# Nanobody side chains at the FDX-ACB domain of a phenylalanine–tRNA ligase

A surface that mixes aliphatic side chains, charges of both signs and exposed backbone asks a binder to cover nonpolar atoms without stranding polar groups. The site considered here is such a surface, on the FDX-ACB domain of the phenylalanine–tRNA ligase beta subunit from *Burkholderia mallei*.

Target sequence: SKFPPVRRDIAVVVDQKVEVQALFDEMKKALADDACKFVQRVALFDEFRAKSNTSGGLSAHEKSLAFRVTLQDAAGTLQDETVDQAIQTLVDRMARVYGARLR

Starting nanobody: QVQLQESGGGLVQPGGSLRLSCAASGFSMTRSLMNWVRQAPGEGREWVSSIRVPYNSIYYADSVKGRFTIARDNVKNTLYLLMDSLKSDDTAVYYCARKPRYMNVYSGNYQSWGQGTQVTVSS

Folding the sequences together gives this model.
């Protein structure tokens, strides 16, 4: 495509008992939403577990999961609003299903 | 044109209070992660506090937690930092800075910066 992809890294915090693959699979289901139609790839690339209360807002019972979302519109330049709506859709689903919060 | 303008800095004695303001134009703060970052003389920039919606998430660095309060007025498109119990270590230029709304508070690059307002805490 002659239009560049847009990349957004997001991180969410969940309880350590949440299975990482289950959360990732749930996020991929959210890609069926029309708001996510320009999402080309979602990749989980990091998992961070708190060892102490010095981990930037994580408690001992929490972990942080980082995702890279790649979006592209073959027909034009993606608008910030379109990108934000896609990201909000993914985040809202993780919040509803697993109690995730943005880090 | 995106603009951020800080104000409210000044000279204050230890234990004193100040309220910083950051007037924003060219974008809505409700669509951004808004941040206070400070830089003491001869040092690197230190993140202080952040706020974002829709999740009403508020974040503080450990060094200021319990003493500083971040707030915003979405009608005036203005970000605030209420600083109480100020210490000499709080002396710095304070910057208002913008990140994409969903970006990780603890990493990543800021999109926009104000010019800063000087806070000096001295006896």
């Amino acid at each position: 495509s002659k239009f560049p992809p847009v990349r957004r890294d997001i991180a969410v915090v969940v309880d350590q008992k949440v299975e990482v693959q289950a959360l990732f699979d749930e996020m991929k289901k959210a890609l069926a939403d029309d708001a996510c139609k320009f999402v080309q790839r979602v990749a989980l690339f990091d998992e961070f577990r708190a060892k102490s209360n010095t981990s930037g807002g994580l408690s001992a019972h929490e972990k942080s999961l980082a995702f890279r979302v790649t979006l592209q519109d073959a027909a034009g330049t993606l608008q910030d609003e379109t990108v934000d709506q896609a990201i909000q859709t993914l985040v809202d689903r993780m919040a509803r299903v697993y109690g995730a919060r943005l880090r | 044109q995106v603009q951020l303008q800080e104000s409210g800095g000044g000279l204050v004695q230890p234990g004193g209070s100040l309220r910083l303001s950051c007037a924003a134009s060219g974008f809505s703060m409700t669509r951004s992660l808004m941040n206070w970052v400070r830089q003491a003389p001869g040092e690197g920039r230190e993140w202080v506090s952040s706020i974002r919606v829709p999740y009403n998430s508020i974040y503080y660095a450990d060094s200021v937690k319990g003493r500083f309060t971040i707030a915003r007025d979405n009608v005036k498109n203005t970000l605030y930092l209420l600083m109480d119990s100020l210490k000499s270590d709080d002396t710095a230029v304070y910057y208002c800075a913008r990140k994409p709304r969903y970006m990780n508070v603890y990493s990543g690059n800021y999109q926009s910066w104000g010019q800063g307002t000087q806070v000096t805490v001295s006896s």

Numbering is sequential along each chain and follows no antibody scheme. All structures are computed, and each effect on binding reflects a prediction model's assessment of the interface rather than a measurement.

At the start, binder Arg52, Tyr55 and Tyr59 in CDR2 gather around the target's terminal Leu102 and Arg103. In CDR3, binder Tyr102 lies against a target helix, Asn104 meets a strand, and Val105 and Tyr106 contact target Arg103.

## CDR3 beside the target strand

Trial 1 changes binder proline 100 to arginine, and computed binding goes up sharply. Proline has no stable target contact, whereas arginine rests against target Arg8, and binder Asn104 gains contact with target Arg103. Added packing or a freer backbone may outweigh the repulsion between the arginines. The change is carried forward.

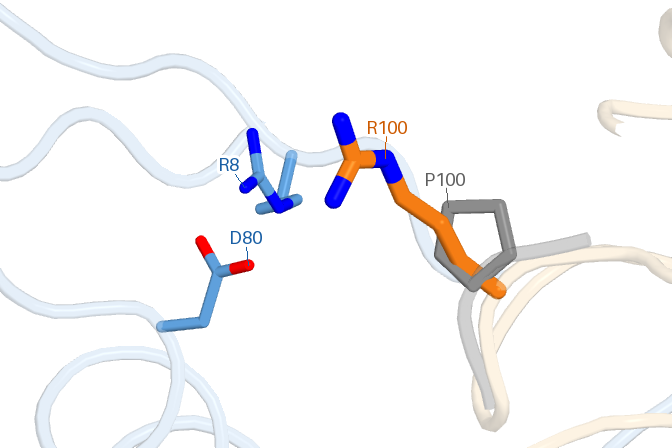
Proline 100 to arginine near target Arg8 and Asp80, with the old side chain gray, the new one orange and target residues blue. Here and below, any dashes link polar atoms that lie close in one sampled model; only those that persist from model to model count as bonds in the text.

## CDR2, CDR3 and the CDR1 periphery

Trial 2 combines proline 54 to threonine with tyrosine 106 to threonine and is predicted to be severely damaging. In the best design so far, binder Pro54 only grazes target Gln88, while Tyr106 covers target Gly56, Gly57 and Arg103. The variant cannot be placed reliably on the target. Lost aromatic coverage is a plausible cause, although the two changes are not separated.

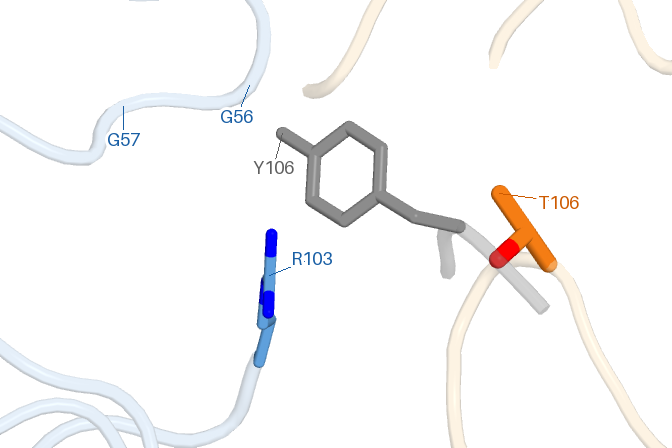
Tyrosine 106 to threonine, with target Gly56, Gly57 and Arg103.

In trial 3, tyrosine 59 to phenylalanine and arginine 101 to asparagine together send computed binding far down. Without its hydroxyl, binder residue 59 loses a hydrogen bond to the backbone of target Leu102, and its packing against target Arg103 also disappears. Binder residue 101 trades a salt bridge with target Asp84 for a hydrogen bond to target Gln88, while binder Arg31 and Tyr102 lose their respective bonds to those residues. New salt bridges from binder Arg100 to target Asp80 and Asp84 apparently do not compensate. Neither change can be blamed alone.

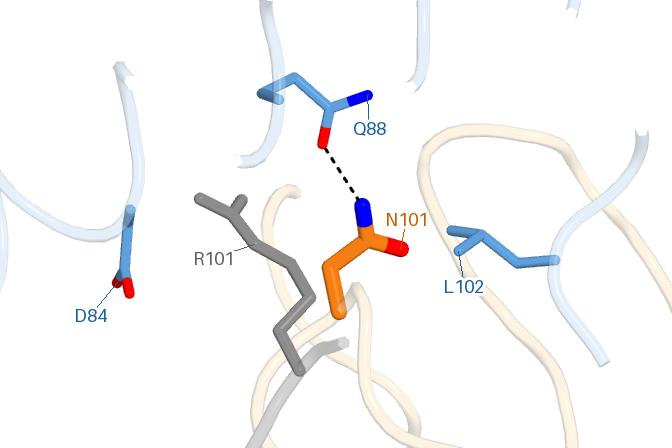
Arginine 101 to asparagine, with target Asp84, Gln88 and Leu102.

Trial 4, methionine 29 to isoleucine, is predicted to be tolerated, with essentially no effect. Neither side chain at this CDR1 position maintains contact with the target, which probably explains the indifference. Methionine stays.

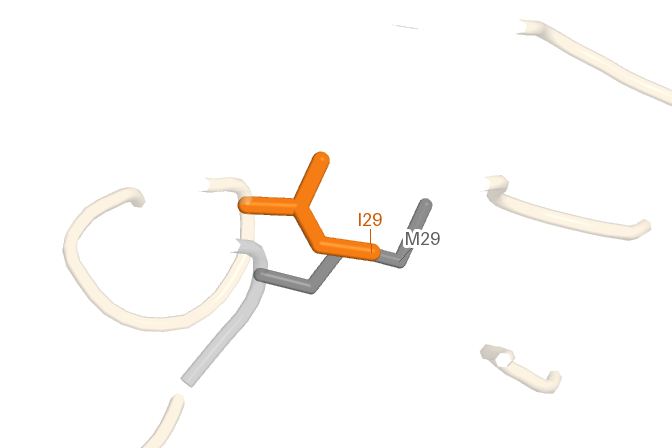
Methionine 29 to isoleucine, with no target residue near enough to draw.

## The target helix and chain end

Trial 5 pairs tyrosine 102 to proline with asparagine 104 to aspartate, and computed binding drops steeply. Binder Tyr102 ordinarily lies across target Asp84, Ile87, Gln88 and Leu102 and hydrogen-bonds to that glutamine, while binder Asn104 touches target Arg103. No dependable complex emerges. Removing the ring, constraining the backbone and adding a charge could each contribute.

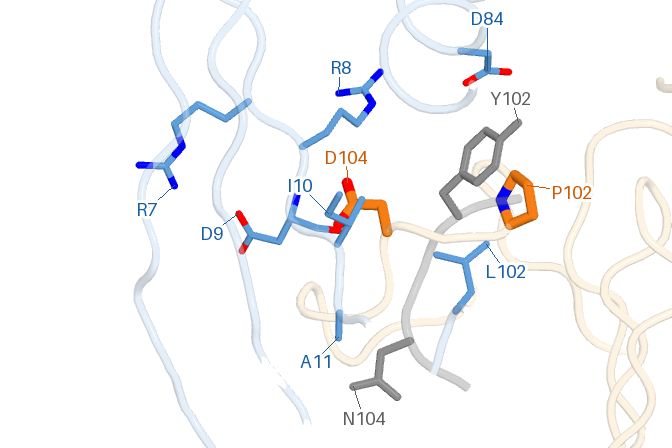
Tyrosine 102 to proline and asparagine 104 to aspartate, overlaid on the earlier design's pose, with target Arg8, Ala11, Asp84 and Leu102 among the residues drawn.

Tyrosine 106 to leucine, in trial 6, is predicted to be highly damaging. The binding arrangement becomes uncertain once the ring over target Gly56, Gly57 and Arg103 is gone. Glycine backbone and arginine both offer flat surfaces, which a branched aliphatic group probably matches poorly.

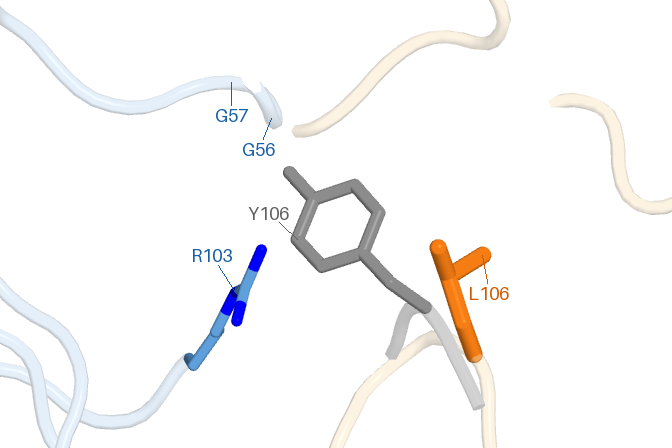
Tyrosine 106 to leucine beside target Gly56, Gly57 and Arg103.

Trial 7 changes tyrosine 59 to tryptophan, and computed binding falls greatly. The tyrosine bonds to the backbone of target Leu102 and leans on target Arg103, but the variant has no trustworthy placement. The larger indole may be unable to reproduce that geometry. The best design so far still carries only the change to Arg100.

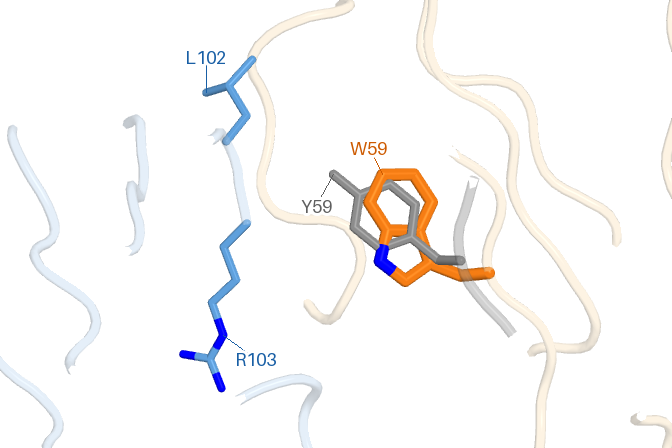
Tyrosine 59 to tryptophan, with target Leu102 and Arg103.

## Between strand and helix

In trial 8, arginine 100 to tryptophan is predicted to be advantageous. Tryptophan keeps the contact with target Arg8, extends to target Ile10 and Ile87, and hydrogen-bonds to target Asp84. A neutral indole seems suited to this spot, covering aliphatic surface and offering a donor without repelling the arginine. The gain comes even though binder Arg31 and Arg101 lose their salt bridges to target Asp84. Trp100 is carried forward.

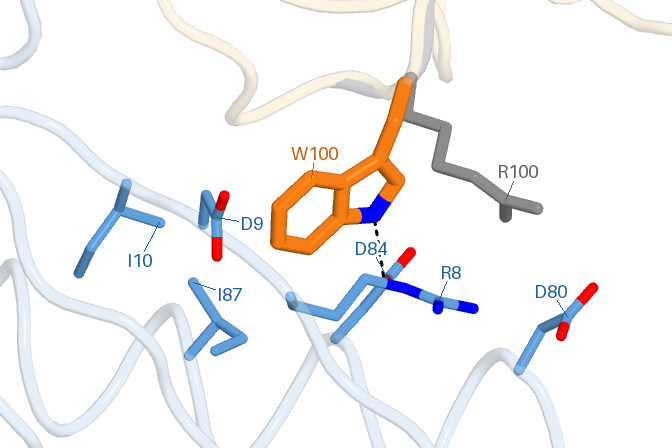
Arginine 100 to tryptophan among target Arg8, Asp9, Ile10, Asp80, Asp84 and Ile87.

Trial 9 changes tyrosine 102 to histidine, and computed binding goes down. Histidine retains most of the contacts, including the hydrogen bond to target Gln88, but no longer packs against that residue. Binder Trp100 also loses its hold on target Ile10, Asp84 and Ile87, suggesting that the larger tyrosine ring helps position it.

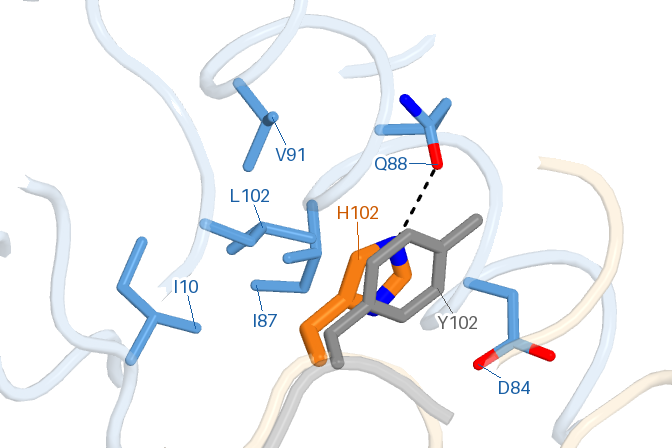
Tyrosine 102 to histidine, with target Ile10, Asp84, Ile87, Gln88, Val91 and Leu102.

## The glycine loop and the helix face

Trial 10, tyrosine 106 to glycine, is predicted to be very damaging. No side chain remains to cover target Gly56, Gly57 and Arg103, and the complex cannot be modelled with confidence. Extra flexibility may contribute, but the missing ring would explain the leucine result too.

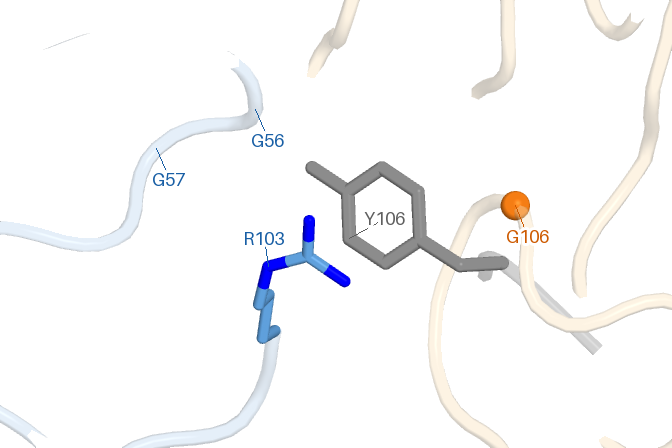
Tyrosine 106 to glycine near target Gly56, Gly57 and Arg103.

With tryptophan 100 to serine and tyrosine 106 to phenylalanine in trial 11, computed binding declines sharply. The variant's position on the target is unresolved. Serine is presumably too short to span target Arg8, Ile10 and Ile87, while phenylalanine keeps a ring for the glycine loop and lacks only the hydroxyl. The pair does not reveal whether phenylalanine alone would be tolerated.

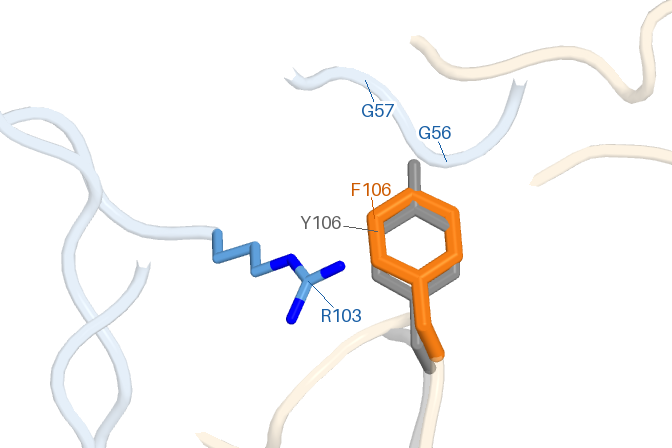
Tyrosine 106 to phenylalanine, with target Gly56, Gly57 and Arg103.

Trial 12 changes tyrosine 102 to glutamate and is predicted to be strongly damaging. Glutamate still touches target Ile87 and Leu102, but loses the bond to target Gln88 and brings a negative charge close to target Asp84. Binder Trp100 gains contact with target Asp9 while losing target Asp84 and Ile87. Repulsion probably compounds the kind of disturbance seen with histidine. The trial 8 variant remains the best design so far.

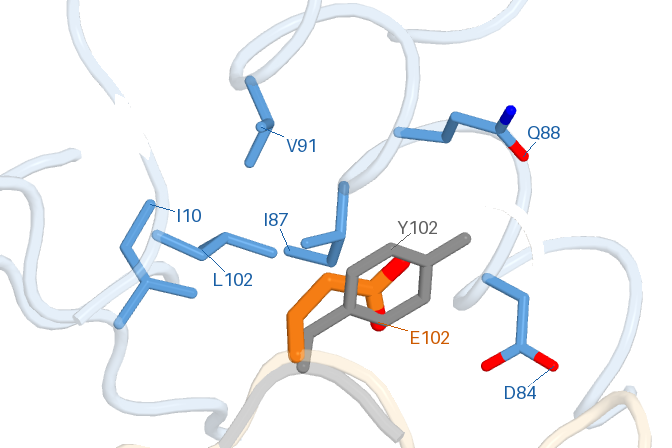
Tyrosine 102 to glutamate among target Ile10, Asp84, Ile87, Gln88, Val91 and Leu102.

## The CDR3 rim and the target's terminal residues

Trial 13 combines arginine 101 to glutamate with methionine 103 to serine, and computed binding goes up. Binder Arg101 has no persistent target contact at this stage, and binder Met103 only brushes target Asp9 and Arg103. Neither replacement engages the target steadily, so the contacts do not explain the gain. Both are carried forward, with their separate contributions unknown.

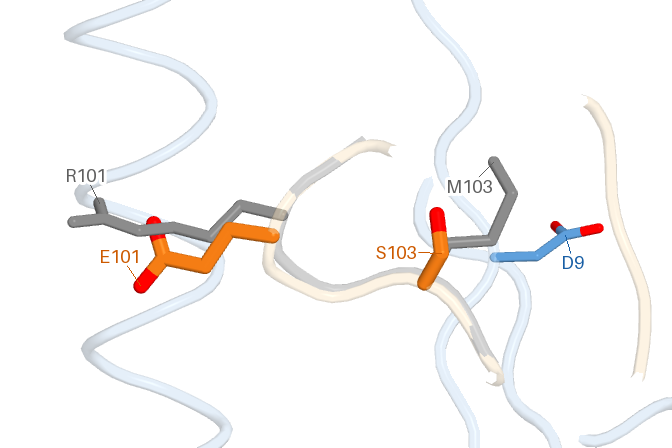
Arginine 101 to glutamate and methionine 103 to serine, with target Asp9.

Valine 105 to threonine, in trial 14, is predicted to be severely damaging. Valine sits against target Arg103, and their backbones share a hydrogen bond. Threonine has nearly the same shape, yet yields no reliable complex. Exchanging a methyl for a hydroxyl may make this position harder to bury.

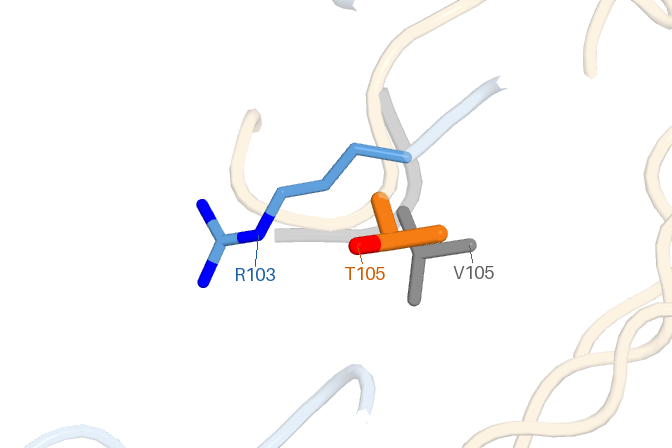
Valine 105 to threonine beside target Arg103.

Trial 15 joins tyrosine 55 to aspartate with tyrosine 106 to histidine, and computed binding falls steeply. Beforehand, binder Tyr55 covers target Leu102, and binder Tyr106 covers target Gly56 and Arg103. Afterwards, the placement is uncertain. A carboxylate beside leucine and a smaller, more polar ring at the loop are both possible causes.

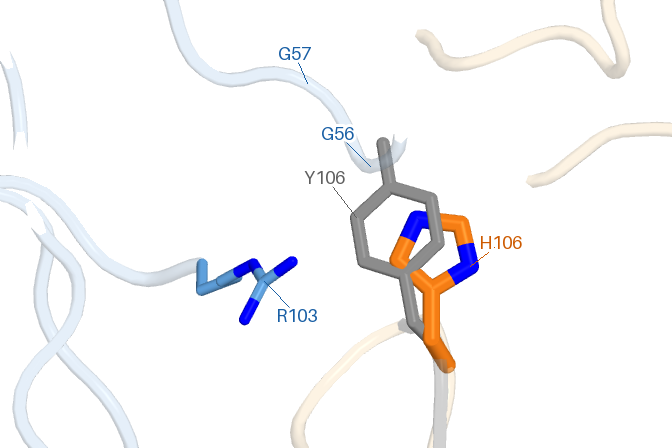
Tyrosine 106 to histidine, overlaid on the earlier design's pose, with target Gly56, Gly57 and Arg103.

## The surface around target Arg8

Trial 16 changes tryptophan 100 to arginine, and computed binding goes down. Arginine forms salt bridges with target Asp80 and Asp84, but gives up target Ile10 and Ile87 and again places a positive charge beside target Arg8. Binder Tyr102 rearranges its contacts, and binder Tyr59 leaves target Arg103. Nonpolar coverage appears to be worth more here than the added ion pairs.

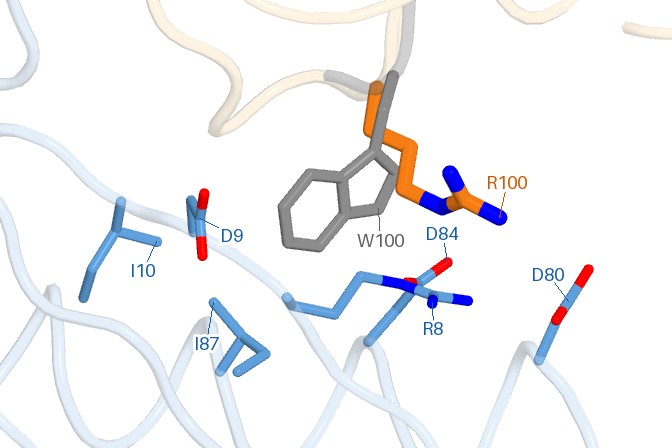
Tryptophan 100 to arginine among target Arg8, Asp9, Ile10, Asp80, Asp84 and Ile87.

In trial 17, tryptophan 100 to proline is predicted to be highly damaging. No credible binding arrangement results. Proline lacks both the reach toward the target isoleucines and a donor for target Asp84, and it may also restrict the loop.

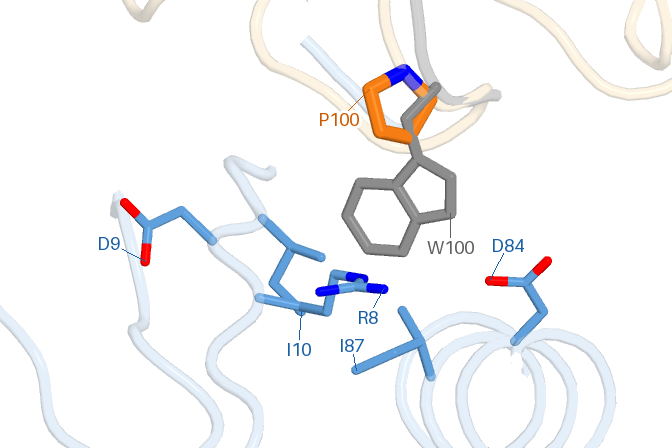
Tryptophan 100 to proline, with target Arg8, Asp9, Ile10, Asp84 and Ile87.

## The whole interface

The best design overall comes from trial 13. It differs from the start by proline 100 to tryptophan, arginine 101 to glutamate and methionine 103 to serine. Its interface is modelled with confidence, and its computed binding is far better than that of the starting nanobody.

Final sequence: QVQLQESGGGLVQPGGSLRLSCAASGFSMTRSLMNWVRQAPGEGREWVSSIRVPYNSIYYADSVKGRFTIARDNVKNTLYLLMDSLKSDDTAVYYCARKWEYSNVYSGNYQSWGQGTQVTVSS

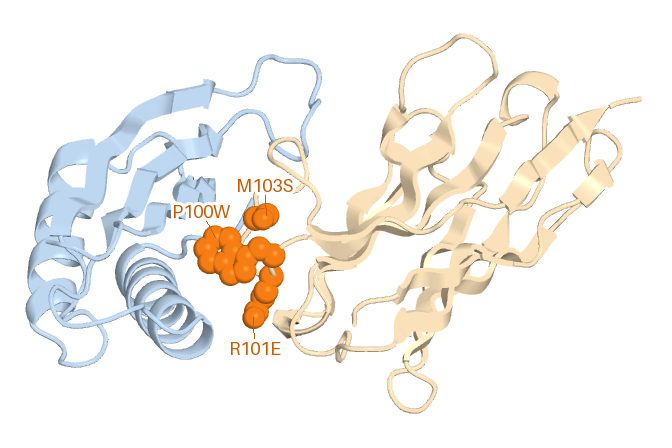
The final complex, with the target pale blue, the binder pale orange and side chains that differ from the start as orange spheres.

The predictions favor large aromatic side chains at three CDR3 positions. Binder Trp100 spans target Arg8, Ile10 and Ile87 and bonds to target Asp84. Binder Tyr102 covers the helix and bonds to target Gln88, and binder Tyr106 lies between the glycine loop and target Arg103. At the target's chain end, they favor valine at binder position 105 and tyrosine at 59. Binder Arg52, Tyr55 and Asn104 also make contacts there, although none is varied alone.

The predictions disfavor proline at binder position 100 and, less strongly, arginine. They also argue against histidine or glutamate at 102, leucine or glycine at 106, threonine at 105 and tryptophan at 59. Binder positions 29, 101 and 103, which lack stable target contacts in the final design, appear to offer more room for variation.